# Antibody substitutions at the surface of an Actinomyces VRR-NUC domain

The target was a VRR-NUC domain-containing protein from Actinomyces, and the sequence used may be just one domain of it. Its site comprised a helix bearing both charged and hydrophobic side chains, the neighbouring strands and loops, and a second helix near the C-terminus. The binder was an antibody Fv, numbered here sequentially along each chain.

Target sequence: MNEAAFQSQVVDLAKWCGWKVFHWPDSRRVTQPGWPDLVFVRAPEFFCAELKTNTGRLSKDQVQVLSELQDSGIEVHVWRPKDLHAITARLRH

Starting Fv: VH: QVQLQQSGGGSVKPGGSLKLSCSASGFEVSLYRMSWVRQTPEKRLEWVASMLTRGAINYPDTVKGRFTISRDTVKNIVYLQMSSLRSEDTAMYYCVRRFLEEVYWGQGTTVTVSS VL: DVLLTQTPLSLPVSLGEQASISCRSSQSLLRSNGLNDLEWYLQKPGQSPKLLIYKGLYRISGVPDRFSGSGSGTDFTLKISRVEAEDLGIYYCFQNYKLPFTFGGGTKLEIK

Predicted complex (target, then binder):
Amino acid sequence: MNEAAFQSQVVDLAKWCGWKVFHWPDSRRVTQPGWPDLVFVRAPEFFCAELKTNTGRLSKDQVQVLSELQDSGIEVHVWRPKDLHAITARLRH
Amino acid sequence: QVQLQQSGGGSVKPGGSLKLSCSASGFEVSLYRMSWVRQTPEKRLEWVASMLTRGAINYPDTVKGRFTISRDTVKNIVYLQMSSLRSEDTAMYYCVRRFLEEVYWGQGTTVTVSS
Amino acid sequence: DVLLTQTPLSLPVSLGEQASISCRSSQSLLRSNGLNDLEWYLQKPGQSPKLLIYKGLYRISGVPDRFSGSGSGTDFTLKISRVEAEDLGIYYCFQNYKLPFTFGGGTKLEIK
């Protein structure tokens, strides 16, 4: 499954589960590279996820941003198609 | 391939010092949370130091002021400088890399503090 | 400091039996997102510890589904539905909720 198809599936599932989903498709409009693809909001919950294919690698900027978000106490994930059961469990929680 | 190769252990008398090394390959140490965890002869696990990706450092009170975590981002090595060593510091010391739920442990380095 | 108390200290079982290990925390590990900052590790003889369960609940990729984590707040359980010989070792719970980070005292799983 390519990343775009995977993203559509995750976004549709999230909306079904009551989340607002924000996507940052153009990194040239951000002040720093490496921000996660998706932000999920369902008050009082908020988290971020980077989406990859099953074999896709994180860039160094992505690793650094995700690590720093985690160090700051923010919930972050790297989600791949193989993680669909865990993704569903998290979104339904 | 991620590898953590540890060195620098040994035996010292109380009050002595040692510097442990953790040489990383397959990743850059500055991009990850790097930690030291020790295992006592009684098999208890104790966290003893962490360095966050931006260089913030945390220690438990049991070692604060005596242990220093540092890194050399050119050589890609994480260090644990231990001073004022006590018999209670006798343990196997592990270097640990964390990224989300990915946790890699080095092979461990033995430190013995005895008279 | 957060104290994690594991019981039992030693757990002898026969192959194929269920094993259950408890971890109790002196303070709640529950975050506002409904997840707990509690992990389970296994250290097999002669090896470094390996993470099995994170957030009290989720298996790490490659961990058999006979392992399950449950509980919330202060009480957590690791279950092994059918113990196999390779499950031998010491099990630890770990909290990364609050500094200083702490481990439970360990539970030695022994095959009798």

Every structure and every effect on binding described here came from computation, with nothing measured. Each trial was built on the best design so far, the incumbent, and compared with it.

## The light-chain CDR1 and the target's Glu75

Trial 1 made the light-chain substitution N33W, and predicted affinity fell. Asn33 had formed a hydrogen bond with the target's Glu75, whereas tryptophan only lay against that residue. A large ring was probably a poor replacement for a polar partner to the carboxylate. The starting design remained the incumbent.

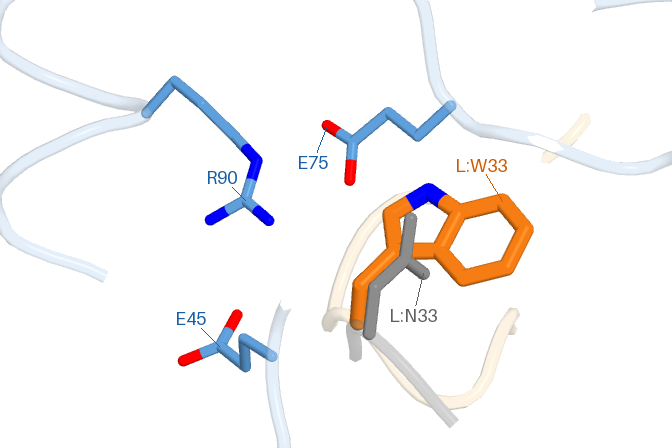
Light-chain N33W near the target's Glu45, Glu75 and Arg90, with the old side chain gray, the new one orange and target residues blue. In every panel, a dashed line is a polar contact in that particular model; the text follows the consensus of the predictions, so the two can differ.

## The heavy chain along the Lys60 to Asp71 helix

With heavy-chain F99R in trial 2, computed binding went down sharply, and the substitution was dropped. Phe99, in CDR3, had rested on the target's Leu58, Val63, Leu66 and Ser67. The arginine variant could not be placed reliably, so its contacts were unknown. A likely explanation was the cost of bringing a charge onto a mostly hydrophobic patch.

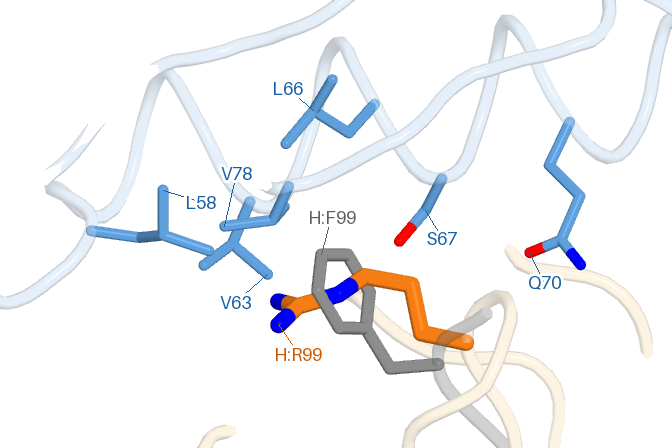
Heavy-chain F99R with the target's Leu58, Val63, Leu66, Ser67, Gln70 and Val78.

Trial 3 combined heavy-chain Y32E and F99M, and predicted affinity fell a long way. Glu32 still touched the target's Val63, as Tyr32 had, but put an acid beside a nonpolar side chain. Met99 kept Val63 and Leu66 while losing Leu58 and Ser67, and heavy-chain Leu100 lost its backbone hydrogen bond to the target's Gln70. Removing either aromatic ring could have been responsible, and neither substitution was kept.

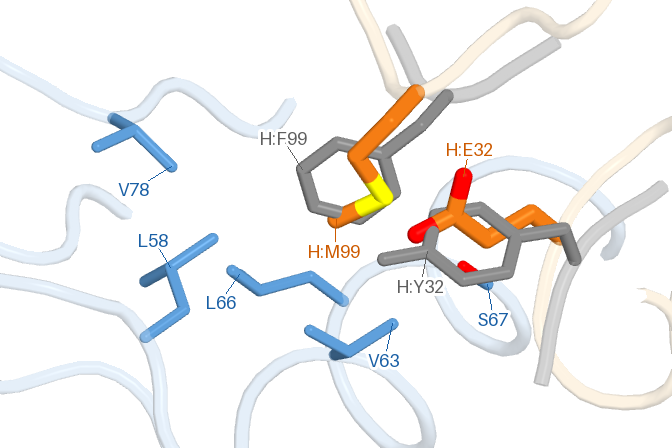
Heavy-chain Y32E and F99M with the target's Leu58, Val63, Leu66, Ser67 and Val78.

Heavy-chain F99W, in trial 4, left computed binding about level. Tryptophan preserved the phenylalanine's contacts, reached the target's Val78 and added a hydrogen bond to Ser67. The patch seemed to accommodate a larger aromatic ring, but the extra contacts brought no clear advantage, so Phe99 stayed.

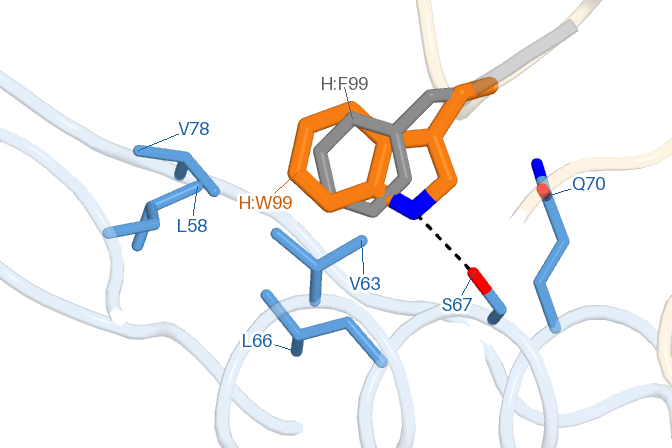
Heavy-chain F99W with the target's Leu58, Val63, Leu66, Ser67, Gln70 and Val78.

Trial 5 paired heavy-chain E28Q with R33M, and predicted affinity fell. Glu28 had formed a salt bridge with the target's Lys60, and Arg33 another with its Asp71. Gln28 merely grazed Lys60, while Met33 found no lasting partner. Losing charge pairs at both ends of the helix plausibly explained the result, though their separate costs were unknown. The incumbent kept both charged residues.

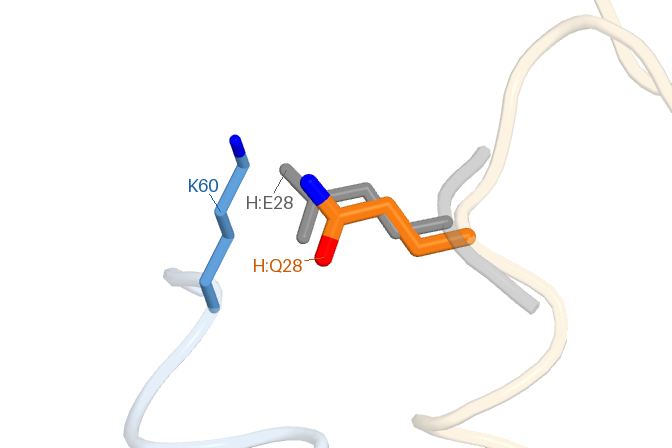
Heavy-chain E28Q beside the target's Lys60.

## The light-chain CDR1 near Glu45 and His93

In trial 6, light-chain N33K and G34L together left predicted affinity essentially unchanged. Lys33 exchanged the hydrogen bond to the target's Glu75 for a salt bridge with Glu45, but also came near the like-charged Arg42. Leu34 leaned on the target's His93, where Gly34 had made a backbone hydrogen bond, and light-chain Leu35 gained contact with Glu75. Gains and losses may have cancelled, and the pair was not adopted.

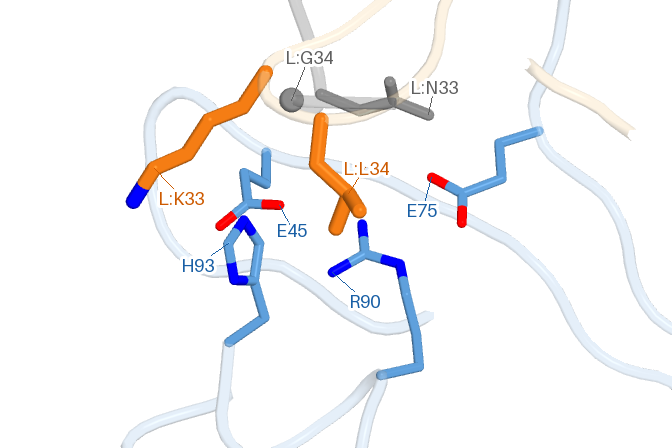
Light-chain N33K and G34L with the target's Glu45, Glu75, Arg90 and His93.

## The heavy-chain CDR1 and CDR3 around Val63 and Val78

Trial 7 tested heavy-chain Y32D alone, and computed binding went down steeply. Aspartate gave up the tyrosine's contact with the target's Val63 and hydrogen-bonded to Ser67 instead. Heavy-chain Leu31 picked up Val63 and Phe99 reached Val78, without making up the loss. This suggested that a short, charged side chain was a poor substitute for a ring against the valine. Tyr32 was retained.

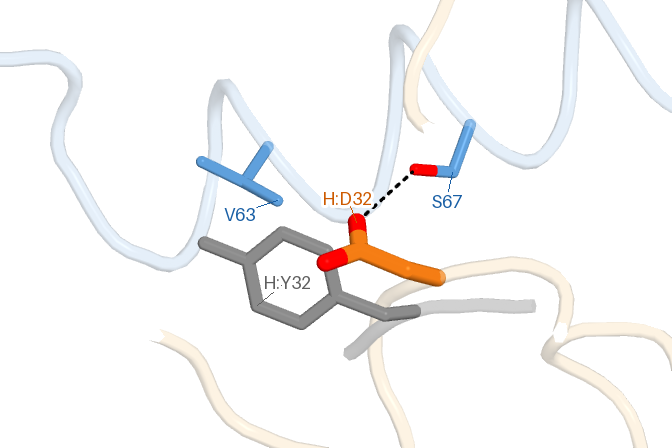
Heavy-chain Y32D with the target's Val63 and Ser67.

Predicted affinity fell in trial 8, which joined heavy-chain L31I to F99W. Ile31 kept the contact with the target's Gln64 and the backbone hydrogen bond to Ser67, but touched Val63 in place of Lys60. Trp99 made its earlier contacts plus a hydrogen bond to the Val63 backbone. Since F99W alone had been neutral, suspicion fell on isoleucine, whose branching close to the backbone may have fitted less well. Both were discarded.

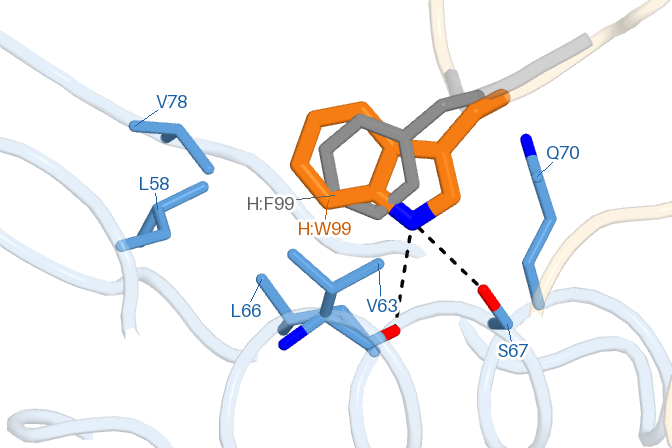
Heavy-chain F99W with the target's Leu58, Val63, Leu66, Ser67, Gln70 and Val78.

Trial 9 introduced heavy-chain L100R, and computed binding went down. Leu100 had nestled against the target's Gln70, His77 and Val78. Arginine kept the Gln70 contacts and reached Val76, hydrogen-bonding to its backbone, but left His77 and Val78. Heavy-chain Phe99 also lost Val63. The new polar bond apparently did not repay the lost packing, and the starting design still stood.

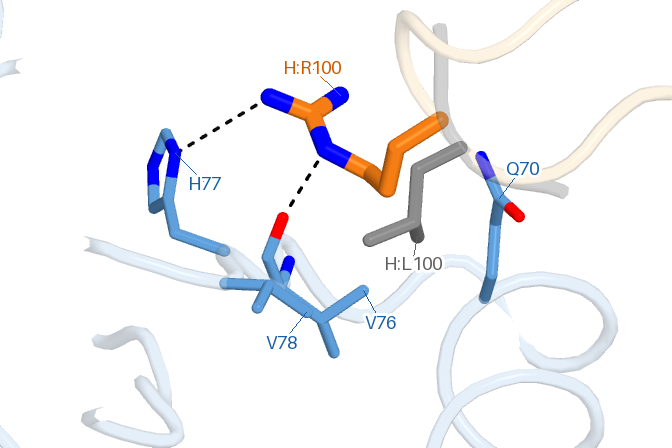
Heavy-chain L100R with the target's Gln70, Val76, His77 and Val78.

## The heavy-chain CDR2 and the target's Asp71

Trial 10 brought in heavy-chain L52K and T53N, and predicted affinity rose. Lys52 lay against the target's Asp71 as leucine had, now placing a positive charge by the acid. Thr53 had rested on Ser67, whereas Asn53 only brushed Gln64, Ser67 and Asp71. Backbone hydrogen bonds from heavy-chain Leu31 to Ser67 and Leu100 to Gln70 disappeared. Better charge matching was a plausible reason for the gain, although this trial could not divide the credit. The double variant became the incumbent.

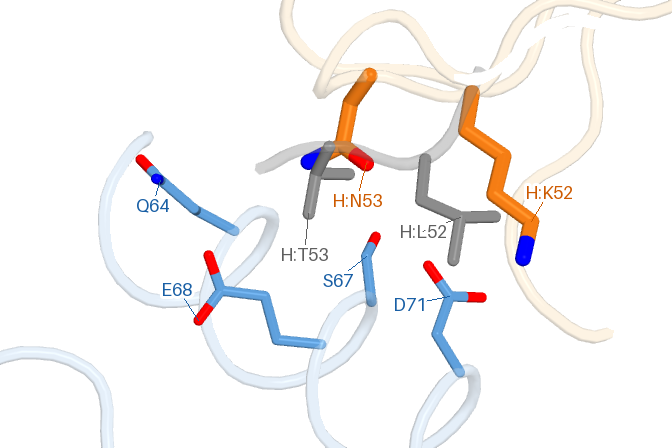
Heavy-chain L52K and T53N with the target's Gln64, Ser67, Glu68 and Asp71.

## Light-chain position 32

After light-chain S32I in trial 11, computed binding went down by a wide margin. Neither serine nor isoleucine made persistent contact with the target, but other light-chain contacts shifted. Tyr54 gained a hydrogen bond to the target's Gln70, Tyr58 gained one to Arg90, and Leu57 settled against His93. Meanwhile Tyr58 lost Ala89 and Ser61 lost Lys82. These changes gave no clear explanation for so large a drop, and Ser32 stayed.

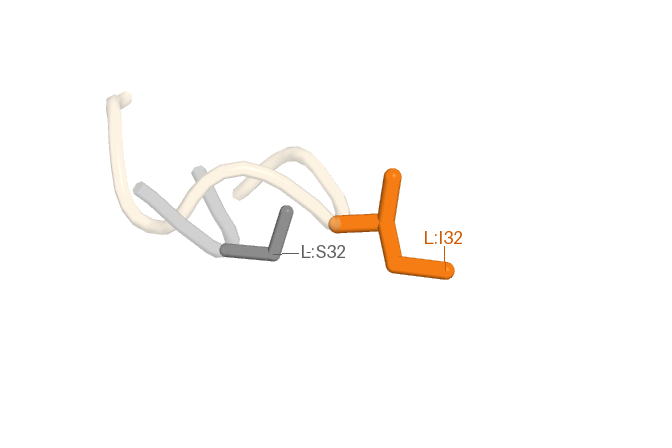
Light-chain S32I, with no target residue close enough to be drawn.

## The heavy-chain CDR2 beside Glu68

Trial 12 combined heavy-chain N53V and R54K, and predicted affinity fell. Val53 sat on the target's Ser67 and made a backbone hydrogen bond to Asp71, more than Asn53 had done, and heavy-chain Leu31 recovered its bond to Ser67. However, Lys54 touched the target's Glu68 without the salt bridge that Arg54 had made. Light-chain Tyr58 and Ser61 also lost Ala89 and Lys82, respectively. Arginine's broad charged group may have suited Glu68 better, but the two substitutions were not separated, and neither was carried forward.

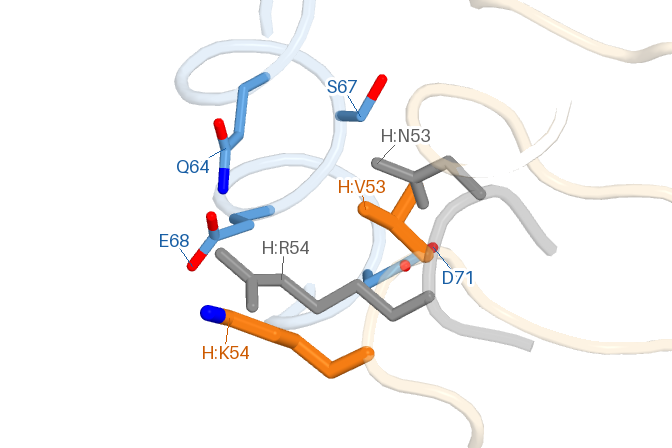
Heavy-chain N53V and R54K with the target's Gln64, Ser67, Glu68 and Asp71.

## The light chain and the target's C-terminal region

Computed binding went up with light-chain L57S in trial 13. Leu57, in CDR2, had only skimmed the target's His93, and serine made no regular contact at all. Nearby, light-chain Ser61 gained a hydrogen bond to the backbone of the target's Lys82. Replacing a little-used hydrophobic side chain with a small polar one may have let this region sit more comfortably. L57S joined L52K and T53N in the incumbent.

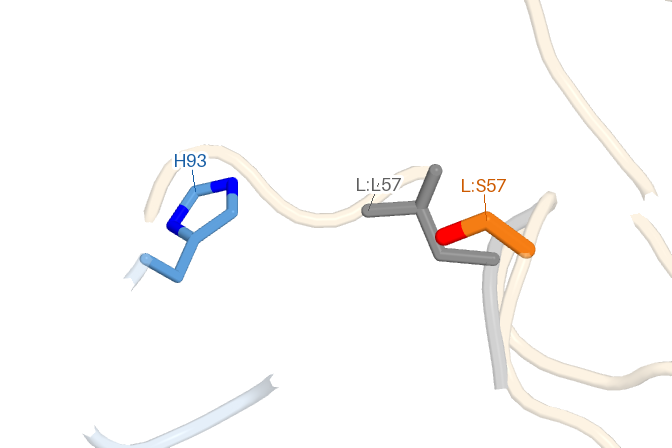
Light-chain L57S near the target's His93.

Trial 14 repeated light-chain S32I on this new background, and predicted affinity fell, though less severely than before. Again neither side chain held a contact with the target, so the interface did not explain the loss. An effect on the shape of the CDR1 loop was one possibility. Serine was kept.

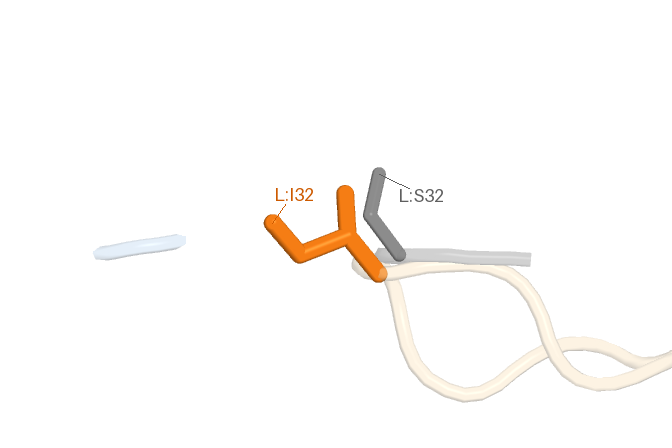
Light-chain S32I, shown without target residues because none lies close enough.

Trial 15 paired heavy-chain Y32L with light-chain Y58H, and computed binding went down heavily. Leu32 made only glancing contact with the target's Val63 and Ser67. Tyr58 had covered the target's Ala86, Ala89 and Arg90, and the smaller, more polar histidine held none of them. Heavy-chain Lys52 lost a salt bridge it had by then formed with Asp71, while light-chain Gly34 and Leu35 lost their hold on His93 and Arg90.

New heavy-chain contacts, from Asn53 to the target's Gln64 backbone, Phe99 to Ser67 and Leu100 to Gln70, did not compensate. Both tyrosines may have helped seat the Fv, but their individual shares were unresolved. The pair was rejected.

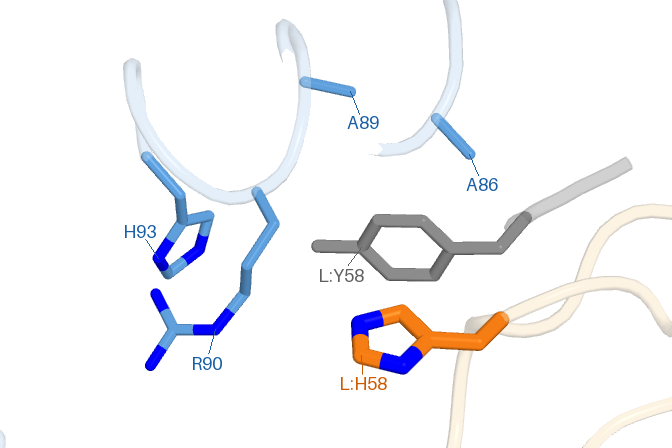
Light-chain Y58H with the target's Ala86, Ala89, Arg90 and His93.

## Heavy-chain position 52

Trial 16 made the heavy-chain reversion K52L, and predicted affinity fell. Leucine still touched the target's Asp71 but could not form the lysine's salt bridge. This isolated a contribution from Lys52 and supported the charge-matching interpretation of trial 10, while leaving the value of Asn53 open. Lys52 was retained.

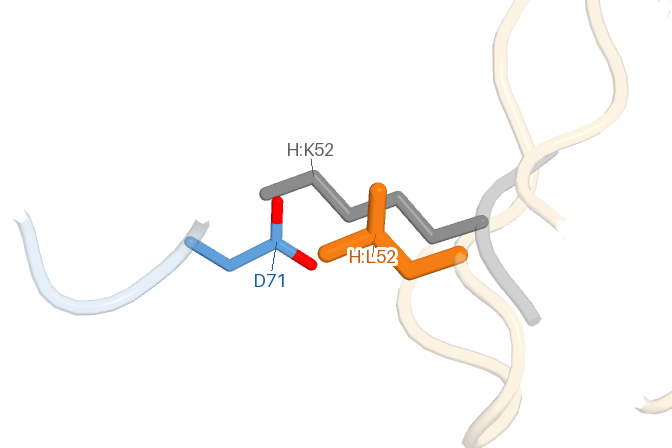
Heavy-chain K52L beside the target's Asp71.

## What this target wanted from a binder

The best design was the one from trial 13, carrying heavy-chain L52K and T53N and light-chain L57S. Its computed binding was far above that of the start, and its interface was modelled with confidence.

Final Fv: VH: QVQLQQSGGGSVKPGGSLKLSCSASGFEVSLYRMSWVRQTPEKRLEWVASMKNRGAINYPDTVKGRFTISRDTVKNIVYLQMSSLRSEDTAMYYCVRRFLEEVYWGQGTTVTVSS VL: DVLLTQTPLSLPVSLGEQASISCRSSQSLLRSNGLNDLEWYLQKPGQSPKLLIYKGSYRISGVPDRFSGSGSGTDFTLKISRVEAEDLGIYYCFQNYKLPFTFGGGTKLEIK

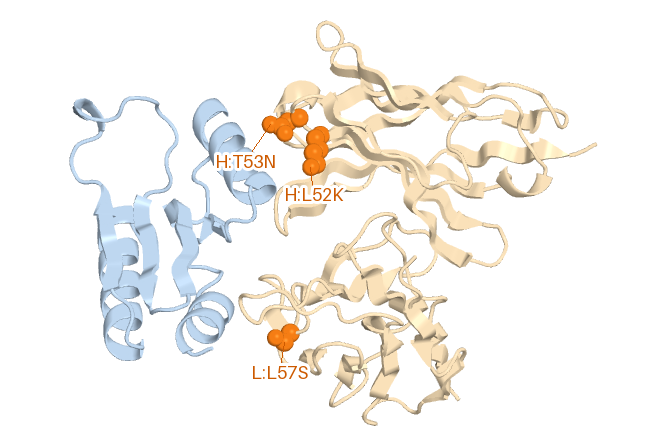
The whole final complex, with the target pale blue, the binder pale orange and the side chains that differ from the start as orange spheres.

The predictions favored a hydrophobic centre flanked by complementary charges. In the heavy chain, that meant Tyr32 against the target's Val63, phenylalanine or tryptophan at 99 over Leu58, Val63 and Leu66, and Leu100 against His77 and Val78. Around them, heavy-chain Glu28 paired with the target's Lys60, Lys52 with Asp71 and Arg54 with Glu68. Of those pairs, only the Lys52 bridge was tested on its own.

In the light chain, the favored design had Tyr58 across the target's Ala86, Ala89 and Arg90, a polar Asn33 facing Glu75, and Ser61 at the Lys82 backbone. Serine did better than a bulkier hydrophobic residue at both 32 and 57, despite making no regular target contact.

The predictions argued against acids at heavy-chain 32, arginine at heavy-chain 99 or 100, tryptophan at light-chain 33 and, less certainly, isoleucine at heavy-chain 31. Extra hydrogen bonds did not reliably raise predicted affinity, particularly when they came at the expense of existing packing or a salt bridge.